User: The target is a TIGR04552 family protein from Myxococcota: MIERSTVRPVIARPATLDELSLFDLESVRLILHGGSVIDWQRLEFHDHEAVARFLRVNEFDPDSPAEMERLDDLRSDAVDYLIRVFQFDIPYHIAEEASVSDLLLIASGDGKNQRWACVVLKVMHIIHHLAGREAIVRLPIADDQVFHATELKVIQIVEEMRATGYPITEFEWSRKPKDSLITKLLAKRSTQAAKVYDKLRFRLTVRHYEDLMPTLAMLTRQLIPFNYVIPGESVNNLIAFDETVTSHARLSTLRAQLQQSEAHAAAGGAPYNEFSGPNYRIINFVTDLPLRLEAILPKDVHVPPQFGHVVFVLAEFQLADKQTAVRNEQGESSHDRYKARQYEQVRARLTRGGFPER
The starting design is a 76-residue minibinder: MKLFGGDGRYLLLLVELDDKKSFDVFVQLNLDTGELEVEIRPSPDSSEDFSEEEEKEAKNRAIDRFFEKLALDLNN

Co-folded model of the target and the binder:
Amino acid sequence: MIERSTVRPVIARPATLDELSLFDLESVRLILHGGSVIDWQRLEFHDHEAVARFLRVNEFDPDSPAEMERLDDLRSDAVDYLIRVFQFDIPYHIAEEASVSDLLLIASGDGKNQRWACVVLKVMHIIHHLAGREAIVRLPIADDQVFHATELKVIQIVEEMRATGYPITEFEWSRKPKDSLITKLLAKRSTQAAKVYDKLRFRLTVRHYEDLMPTLAMLTRQLIPFNYVIPGESVNNLIAFDETVTSHARLSTLRAQLQQSEAHAAAGGAPYNEFSGPNYRIINFVTDLPLRLEAILPKDVHVPPQFGHVVFVLAEFQLADKQTAVRNEQGESSHDRYKARQYEQVRARLTRGGFPER
Amino acid sequence: MKLFGGDGRYLLLLVELDDKKSFDVFVQLNLDTGELEVEIRPSPDSSEDFSEEEEKEAKNRAIDRFFEKLALDLNN
Repeated sequence: MIERSTVRPVIARPATLDELSLFDLESVRLILHGGSVIDWQRLEFHDHEAVARFLRVNEFDPDSPAEMERLDDLRSDAVDYLIRVFQFDIPYHIAEEASVSDLLLIASGDGKNQRWACVVLKVMHIIHHLAGREAIVRLPIADDQVFHATELKVIQIVEEMRATGYPITEFEWSRKPKDSLITKLLAKRSTQAAKVYDKLRFRLTVRHYEDLMPTLAMLTRQLIPFNYVIPGESVNNLIAFDETVTSHARLSTLRAQLQQSEAHAAAGGAPYNEFSGPNYRIINFVTDLPLRLEAILPKDVHVPPQFGHVVFVLAEFQLADKQTAVRNEQGESSHDRYKARQYEQVRARLTRGGFPER
Repeated sequence: MKLFGGDGRYLLLLVELDDKKSFDVFVQLNLDTGELEVEIRPSPDSSEDFSEEEEKEAKNRAIDRFFEKLALDLNN
């Protein structure tokens, strides 16, 4: 471990398509469609190892009594909200007795408390997410420290995945130049400027089309908690998810067990770039990556108790297989016409009615 | 590899010289200082029997790819 955390990431060996679980399929489907976990009716954690893995990717150490206590406090806050606002009579086992790890298993089971566990976990998720978003705004955190810590986290995990044998042929990050961002904002036909902002972008290319789904599934286990994909921000015109599942011998047997509704998926999604060519094939999604405050906060800053140890940073991920990436770049090589069209549209907007003459 | 602070660009590239020899190459550039760092290792499935010339070729391919990608991004 070079200049990164002393805690080594636990990176599993690469998965094949036929090794994907029902939960992997639901997680990948959520990301590809830009859905929301708030619409989920159950979870699919089937053992303590899966729960521990989920906690770690959310930046909670299941071996830390202090961090598990923070989860219990979060559960209490969620229960208090539900009682205060909805006057729910929440069973004592769910409201106080069970650990949060147990709640994740109960939400995945068939017992009478399954729905209560899901409701409490949903509220916990919202409270935790909002607090971490507020902390990044309210605390004295330098932008450079946020980007650096995020880059370190992502790069460390991807490098270890590569060292473990994942079929990743290319991985990069960069920030868009400021001038390009300004031009893009002026070219947008909507007031959704918040969707075009300076954020970290990571591009990952895998060897073959067939490697896309297994690699994405393993990213959700190890880097990108499925529950923090930003709804409505996904673009997928590359993976034919339903066809892949239906045509695969083992995965087709799981198809009847897929229980999460696609109704909340971003059907067609809002176009982010009206100037993109029609032959561009990509998986693109936005996630709010959890980061530990200790990675970004000056040592002498006091953290108010309403903020936990986790903040969230928006990151955009782009995935393609090698053949598709090459094809996309060939389209970009003819982008002089695309850039000229974008420039002329911006120029027309700025000069509507002509400039004043002298 | 130690990441630069500030504005930068990073590439990890799998360079396959042939069926038996391949490398993971890491390239980063500090956009504020112009400092470029390149690191290399054999890929997990690669033969470890390779020459200094093969290692240099893999690094050169990754550097070429890095600047190709940079040029594409700057023109967007």
Where does it sit?

Advisor: Its first strand pairs with the target strand from Thr169 to Trp173. A binder loop lies against the target helix bearing Ile155, and the binder's helix faces target Glu172, Arg203 and Glu329. All structures and outcomes here are computed predictions, not measurements. Each candidate is compared with the parent, the best design so far.

User: Binder Lys69 forms salt bridges with target Glu172 and Glu329, near Arg203. Is the Lys69→Gln candidate predicted to bind more strongly?

Advisor: No, it appears to bind far more weakly. The model cannot place it reliably, probably because neutral glutamine cannot balance those acids.

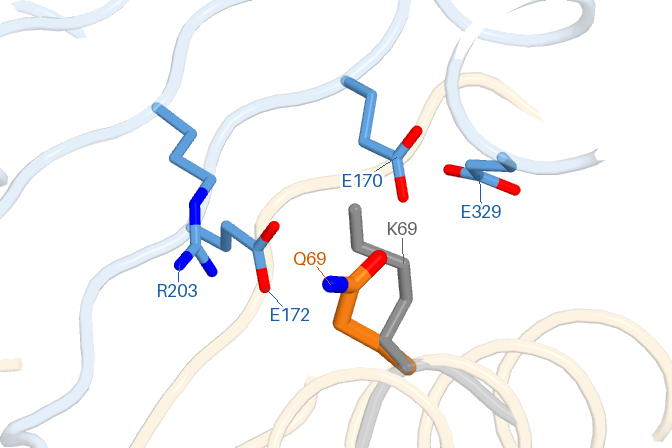
Lys69→Gln on the parent's pose, with the old side chain gray, the new one orange, and target Glu172, Arg203 and Glu329 blue. In every panel, a dashed line is a polar contact in that particular model; some don't hold up in repeat predictions, and the text doesn't count them.

User: Binder Leu11, in the first strand, rests against target Glu170. Is Leu11→Glu an upgrade?

Advisor: No, a large predicted downgrade, with no dependable pose. The new acid is likely repelled by Glu170 and nearby Glu172.

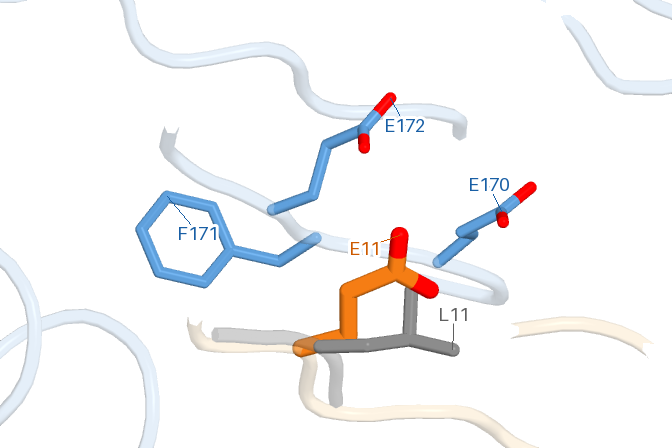
Leu11→Glu on the parent's pose, beside target Glu170 and Glu172.

User: Binder Leu14 touches target Arg162 and pairs backbones with Thr169, while binder Ser22 has no lasting contact. What do Leu14→Pro and Ser22→Ala do to binding strength?

Advisor: Predicted strength falls sharply, and the placement becomes uncertain. Proline lacks the amide hydrogen used in strand pairing, making it the likelier cause, though neither mutation is tested alone.

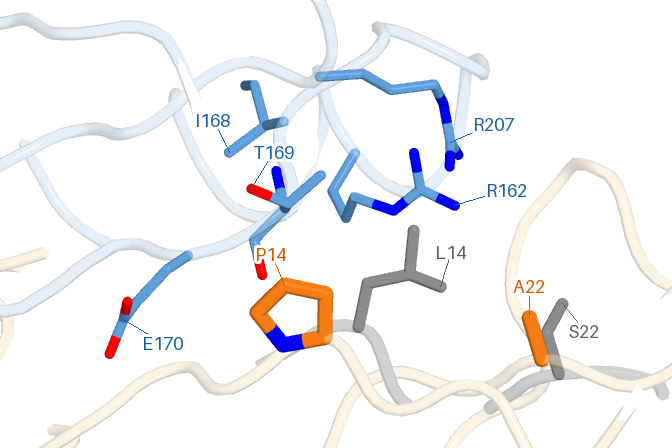
Leu14→Pro and Ser22→Ala on the parent's pose, with target Arg162 and Thr169.

User: Binder Phe4, in the loop, only grazes target His148. Is Phe4→Leu enhancing, neutral or detrimental?

Advisor: Strongly detrimental to predicted affinity. No convincing pose emerges, which so faint a contact does not explain.

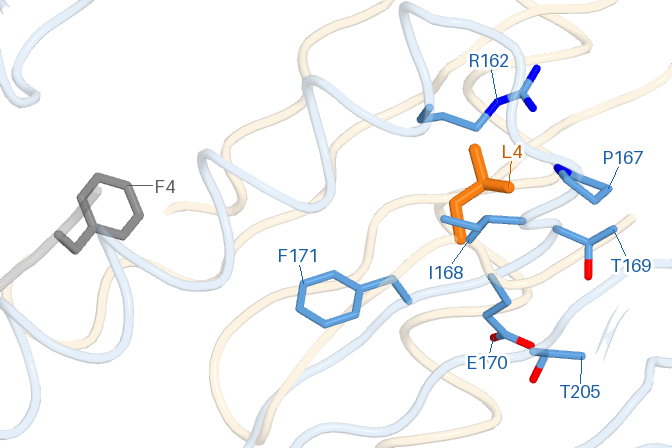
Phe4→Leu on the parent's pose, with target Arg162, Thr169 and Phe171.

User: Binder Arg65, on the helix, forms salt bridges with target Glu170 and Glu329. Is Arg65→Leu predicted to bind more strongly?

Advisor: No, far more weakly, and without a trustworthy pose. Leucine presumably leaves those acids lacking a positive partner.

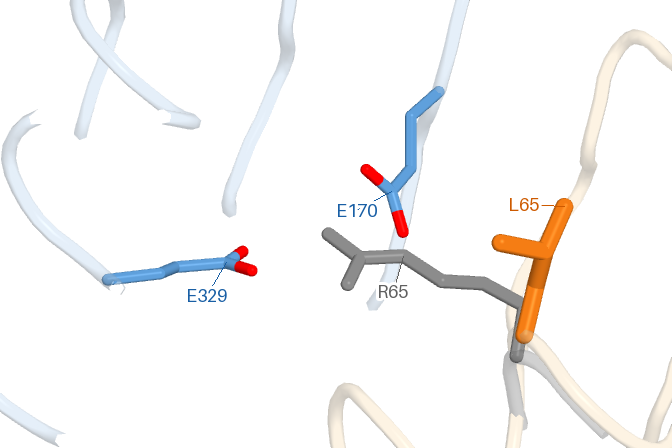
Arg65→Leu on the parent's pose, near target Glu170 and Glu329.

User: Binder Leu3, in the loop, nestles against target Glu151, Leu152 and Ile155. Is Leu3→Arg an upgrade?

Advisor: No, a predicted downgrade. Arginine finds no stable contact, the binder shifts, and its Phe4 takes over Leu152 and Ile155. That patch seems to prefer nonpolar side chains.

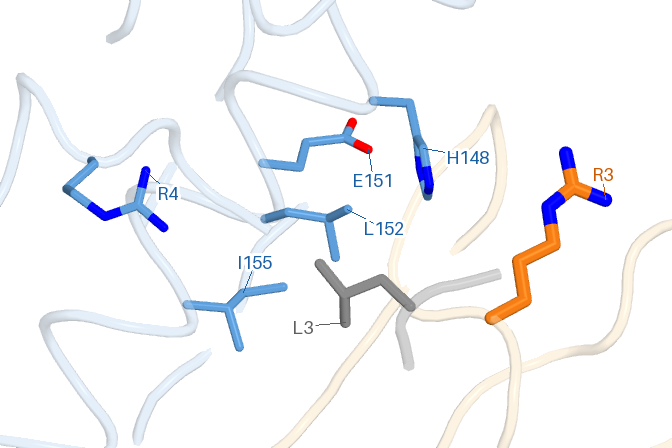
Leu3→Arg near target Glu151, Leu152 and Ile155.

User: Binder Tyr10 pairs backbones with target Trp173, lies against it, Ile155 and Phe171, and hydrogen-bonds to Glu159. How does Tyr10→His affect binding?

Advisor: Predicted strength drops steeply. Histidine keeps only the Trp173 contacts, and in the shifted pose binder Leu3 leaves target Leu152 and Ile155. In this setting, the smaller ring probably leaves the patch underfilled.

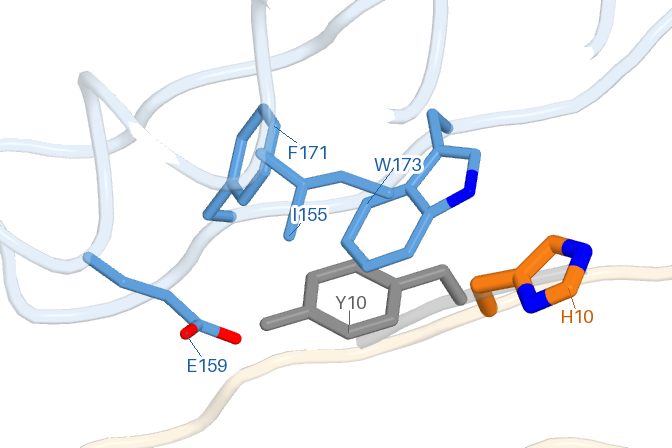
Tyr10→His with target Ile155, Glu159, Phe171 and Trp173.

User: Binder Leu14 meets target Arg162 and Thr169, and binder Phe26, in the second strand, leans on target Glu159. How would you classify Leu14→Gly with Phe26→Asn?

Advisor: As very detrimental in the prediction, with no reliable placement. Both remove nonpolar bulk, and glycine may loosen the strand, but their effects cannot be separated.

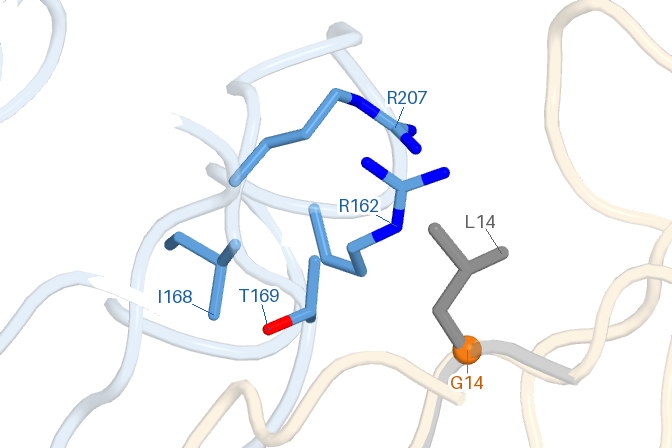
Leu14→Gly on the parent's pose, near target Arg162 and Thr169.

User: In the binder's loop, Gly5 brushes target His148, and Gly8 brushes Trp173 and Ser174. Is Gly5→Ser with Gly8→Trp predicted to bind more strongly?

Advisor: No, it appears to bind more weakly. Ser5 merely skims target Asp144, and Trp8 skims Ser174 and Arg175. The pose moves, costing binder Tyr10 its contacts with Ile155, Glu159 and Phe171, perhaps because the loop changes shape.

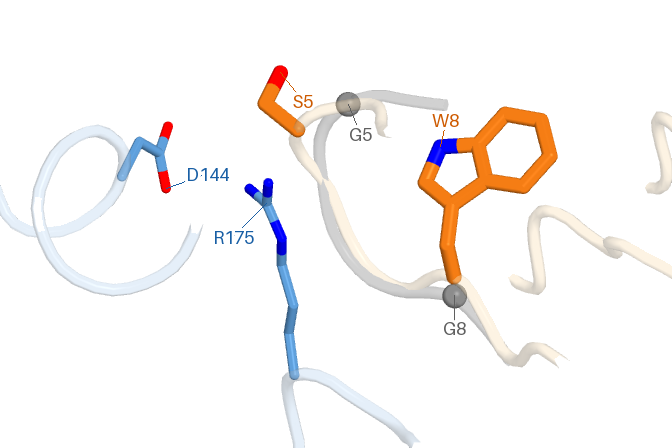
Gly5→Ser and Gly8→Trp near target Asp144 and Arg175, with the parent laid onto the new pose.

User: Binder Phe4 grazes target His148, and binder Tyr10 spans target Ile155, Glu159, Phe171 and Trp173. Is Phe4→Arg with Tyr10→Val an upgrade?

Advisor: No, a major predicted downgrade. Arg4 hardly reaches Trp173, and Val10 retains only its pairing and packing with that residue. Lost coverage may matter, but either mutation could be responsible.

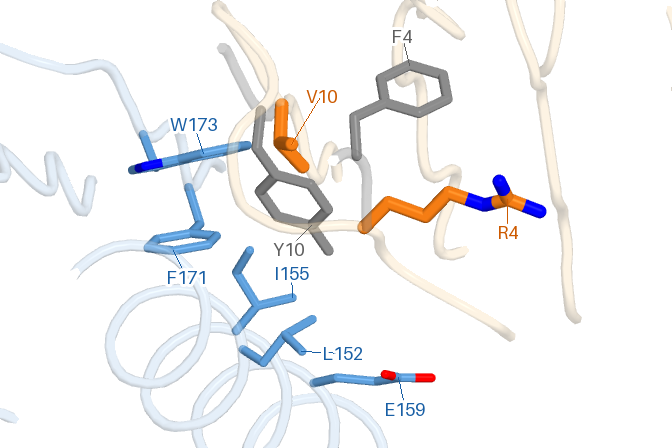
Phe4→Arg and Tyr10→Val with target Ile155, Phe171 and Trp173.

User: Binder Leu11 rests on target Glu170, and binder Leu72, on the helix, on target Glu329. What is the impact of Leu11→Lys with Leu72→Met?

Advisor: Predicted binding strength decreases. Lys11 gains salt bridges with Glu170 and Glu172, and Met72 stays on Glu329. However, the binder shifts and its Tyr10 loses Ile155 and Glu159, which may outweigh the gain.

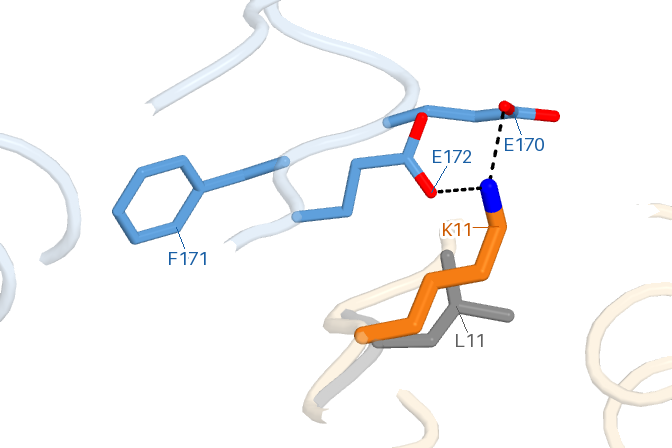
Leu11→Lys beside target Glu170 and Glu172, with the parent laid onto the new pose.

User: Binder Leu3 covers target Glu151, Leu152 and Ile155. Binder Arg41, in the third strand, touches target Ala163 and hydrogen-bonds to Glu159's backbone. Where does Leu3→Gln with Arg41→Lys fall?

Advisor: It is predicted to be highly detrimental, and the pose is unresolved. Another polar residue at position 3 is a plausible cause, though Lys41 may contribute.

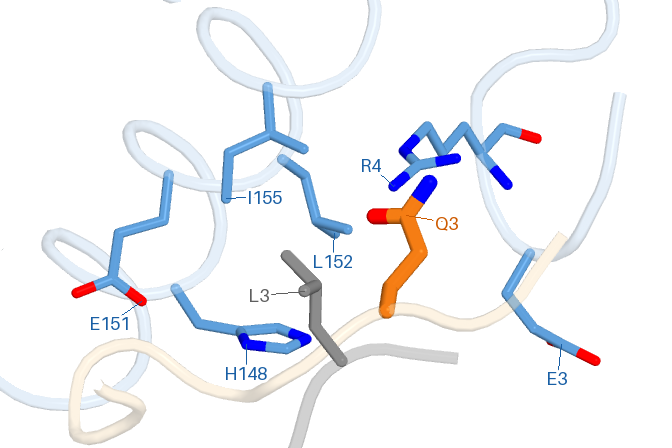
Leu3→Gln on the parent's pose, near target Glu151, Leu152 and Ile155.

User: Binder Gly8 brushes target Trp173 and Ser174. Binder Asp73, on the helix, forms a salt bridge with target Arg203 but sits near Glu172. Is Gly8→Pro with Asp73→His predicted to bind more strongly?

Advisor: No, it appears comparable, so the parent stays. Both new residues make only glancing contact. In the shifted pose, binder Asp7 and Arg9 gain backbone bonds to target Arg175 and Trp173, possibly offsetting the lost salt bridge and Leu3 packing.

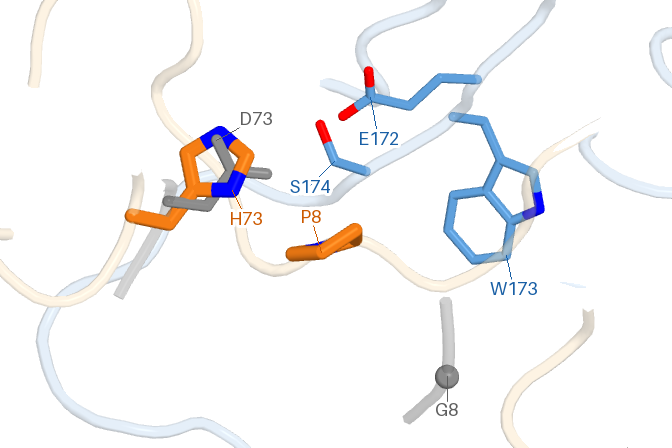
Gly8→Pro and Asp73→His near target Glu172, Trp173 and Ser174, with the parent laid onto the new pose.

User: Back to binder Lys69, which bridges target Glu172 and Glu329. Is Lys69→Arg an upgrade?

Advisor: Yes, a predicted upgrade, and it becomes the parent. Arginine keeps the salt bridges and adds packing against target Glu172 and Arg203. Its broad, flat tip likely improves the fit while preserving the charge that glutamine lacks.

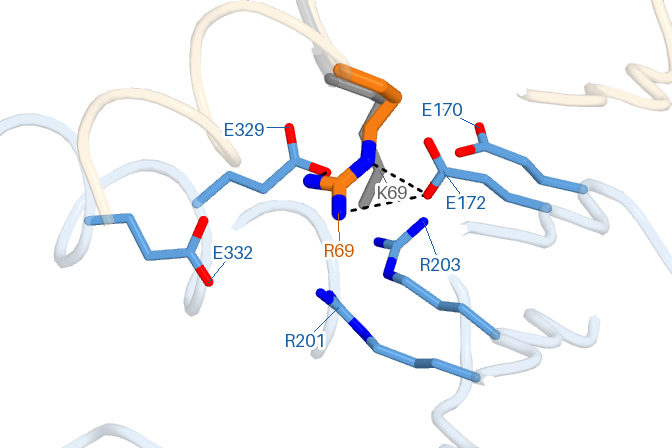
Lys69→Arg among target Glu172, Arg203 and Glu329.

User: In this parent, binder Tyr10 still contacts target Ile155, Glu159, Phe171 and Trp173. What does Tyr10→His do now?

Advisor: Predicted strength again falls sharply. Histidine adds hydrogen bonds to Trp173 but gives up the other partners, and the pose shifts. Those bonds apparently do not make up the loss.

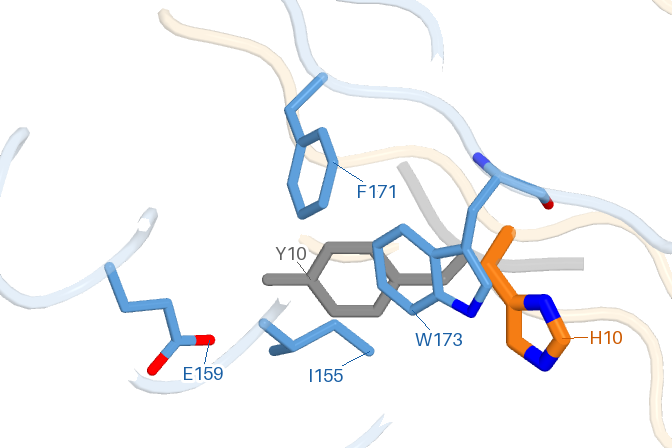
Tyr10→His in the Arg69 design, with target Ile155, Glu159, Phe171 and Trp173.

User: Binder Tyr10 has those same contacts, and binder Arg9, at the loop's end, forms a salt bridge with target Glu172 in this parent. How would you classify Arg9→Phe with Tyr10→His?

Advisor: As enhancing for predicted affinity, so both carry forward. Phe9 lies against Glu172, and His10 holds Trp173. The binder resettles, with its Phe4 and Gly6 backbones hydrogen-bonding to target Trp173 and Glu151. Since His10 without Phe9 does poorly, Phe9 seems to enable this arrangement, though it is never tested alone.

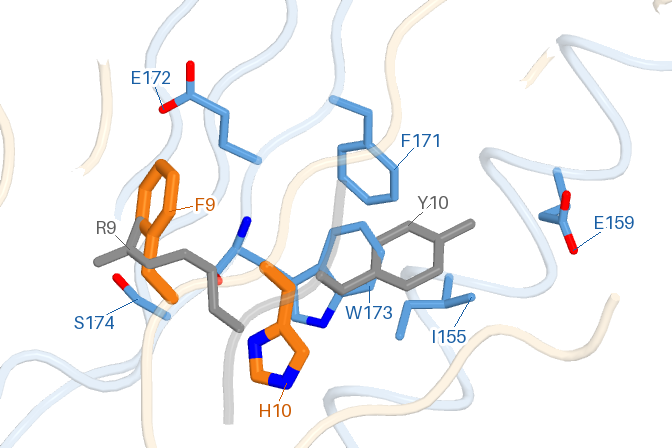
Arg9→Phe and Tyr10→His with target Ile155, Glu172 and Trp173.

User: Binder Gly5 now skims target Glu151, Ile155 and Trp173, and binder Leu72 rests on target Glu329 and Glu332. Is Gly5→Glu with Leu72→Arg predicted to bind more strongly?

Advisor: No, far more weakly. Arg72 gains a salt bridge with Glu332, but Glu5 only grazes target His148 and Arg175, and binder Leu3 and Phe4 lose Trp173. A disturbed loop is a possible cause, though neither mutation is isolated.

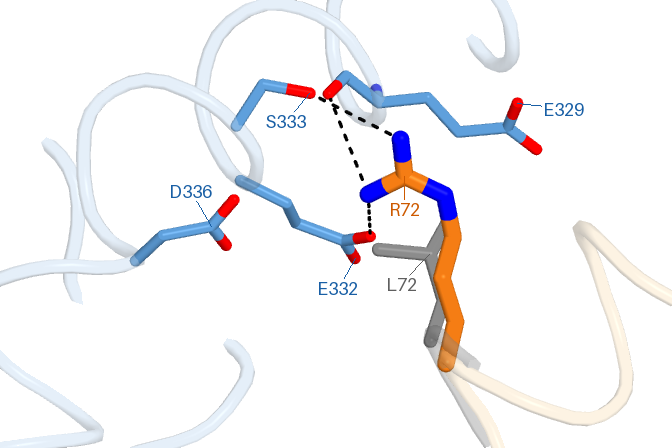
Leu72→Arg near target Glu329 and Glu332.

User: Which design comes out best?

Advisor: The one carrying Arg9→Phe, Tyr10→His and Lys69→Arg, which has a confidently modelled interface and is predicted to bind far better than the start: MKLFGGDGFHLLLLVELDDKKSFDVFVQLNLDTGELEVEIRPSPDSSEDFSEEEEKEAKNRAIDRFFERLALDLNN

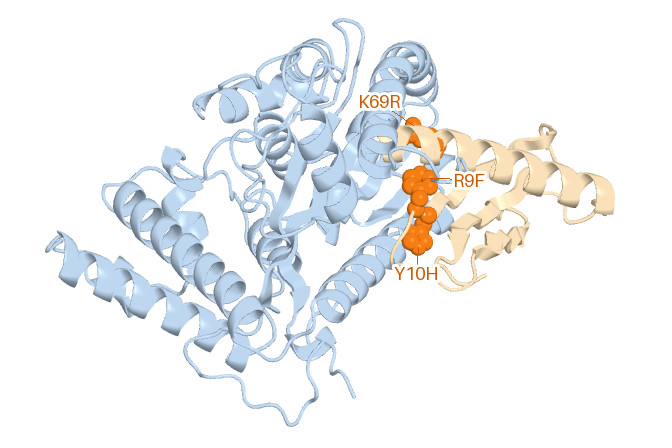
The final complex, with the target pale blue, the binder pale orange and the mutated side chains as orange spheres.

User: What does this target want from a binder?

Advisor: The predictions favor a strand whose positions 10, 12 and 14 pair with target Trp173, Phe171 and Thr169, with leucines from 11 to 14. They favor positive charge at binder positions 65 and 69, facing target Glu170, Glu172 and Glu329, with arginine preferred at 69. Binder position 3 suits a nonpolar side chain against target Ile155. Position 10 suits an aromatic ring on Trp173: tyrosine, or histidine when accompanied by Phe9.

They disfavor an acid at binder position 11, neutral replacements at 65 or 69, and leucine for Phe4. On less direct evidence, they also disfavor proline or glycine at 14 and replacing Gly5. Extra salt bridges do not ensure better predicted binding when packing elsewhere is lost.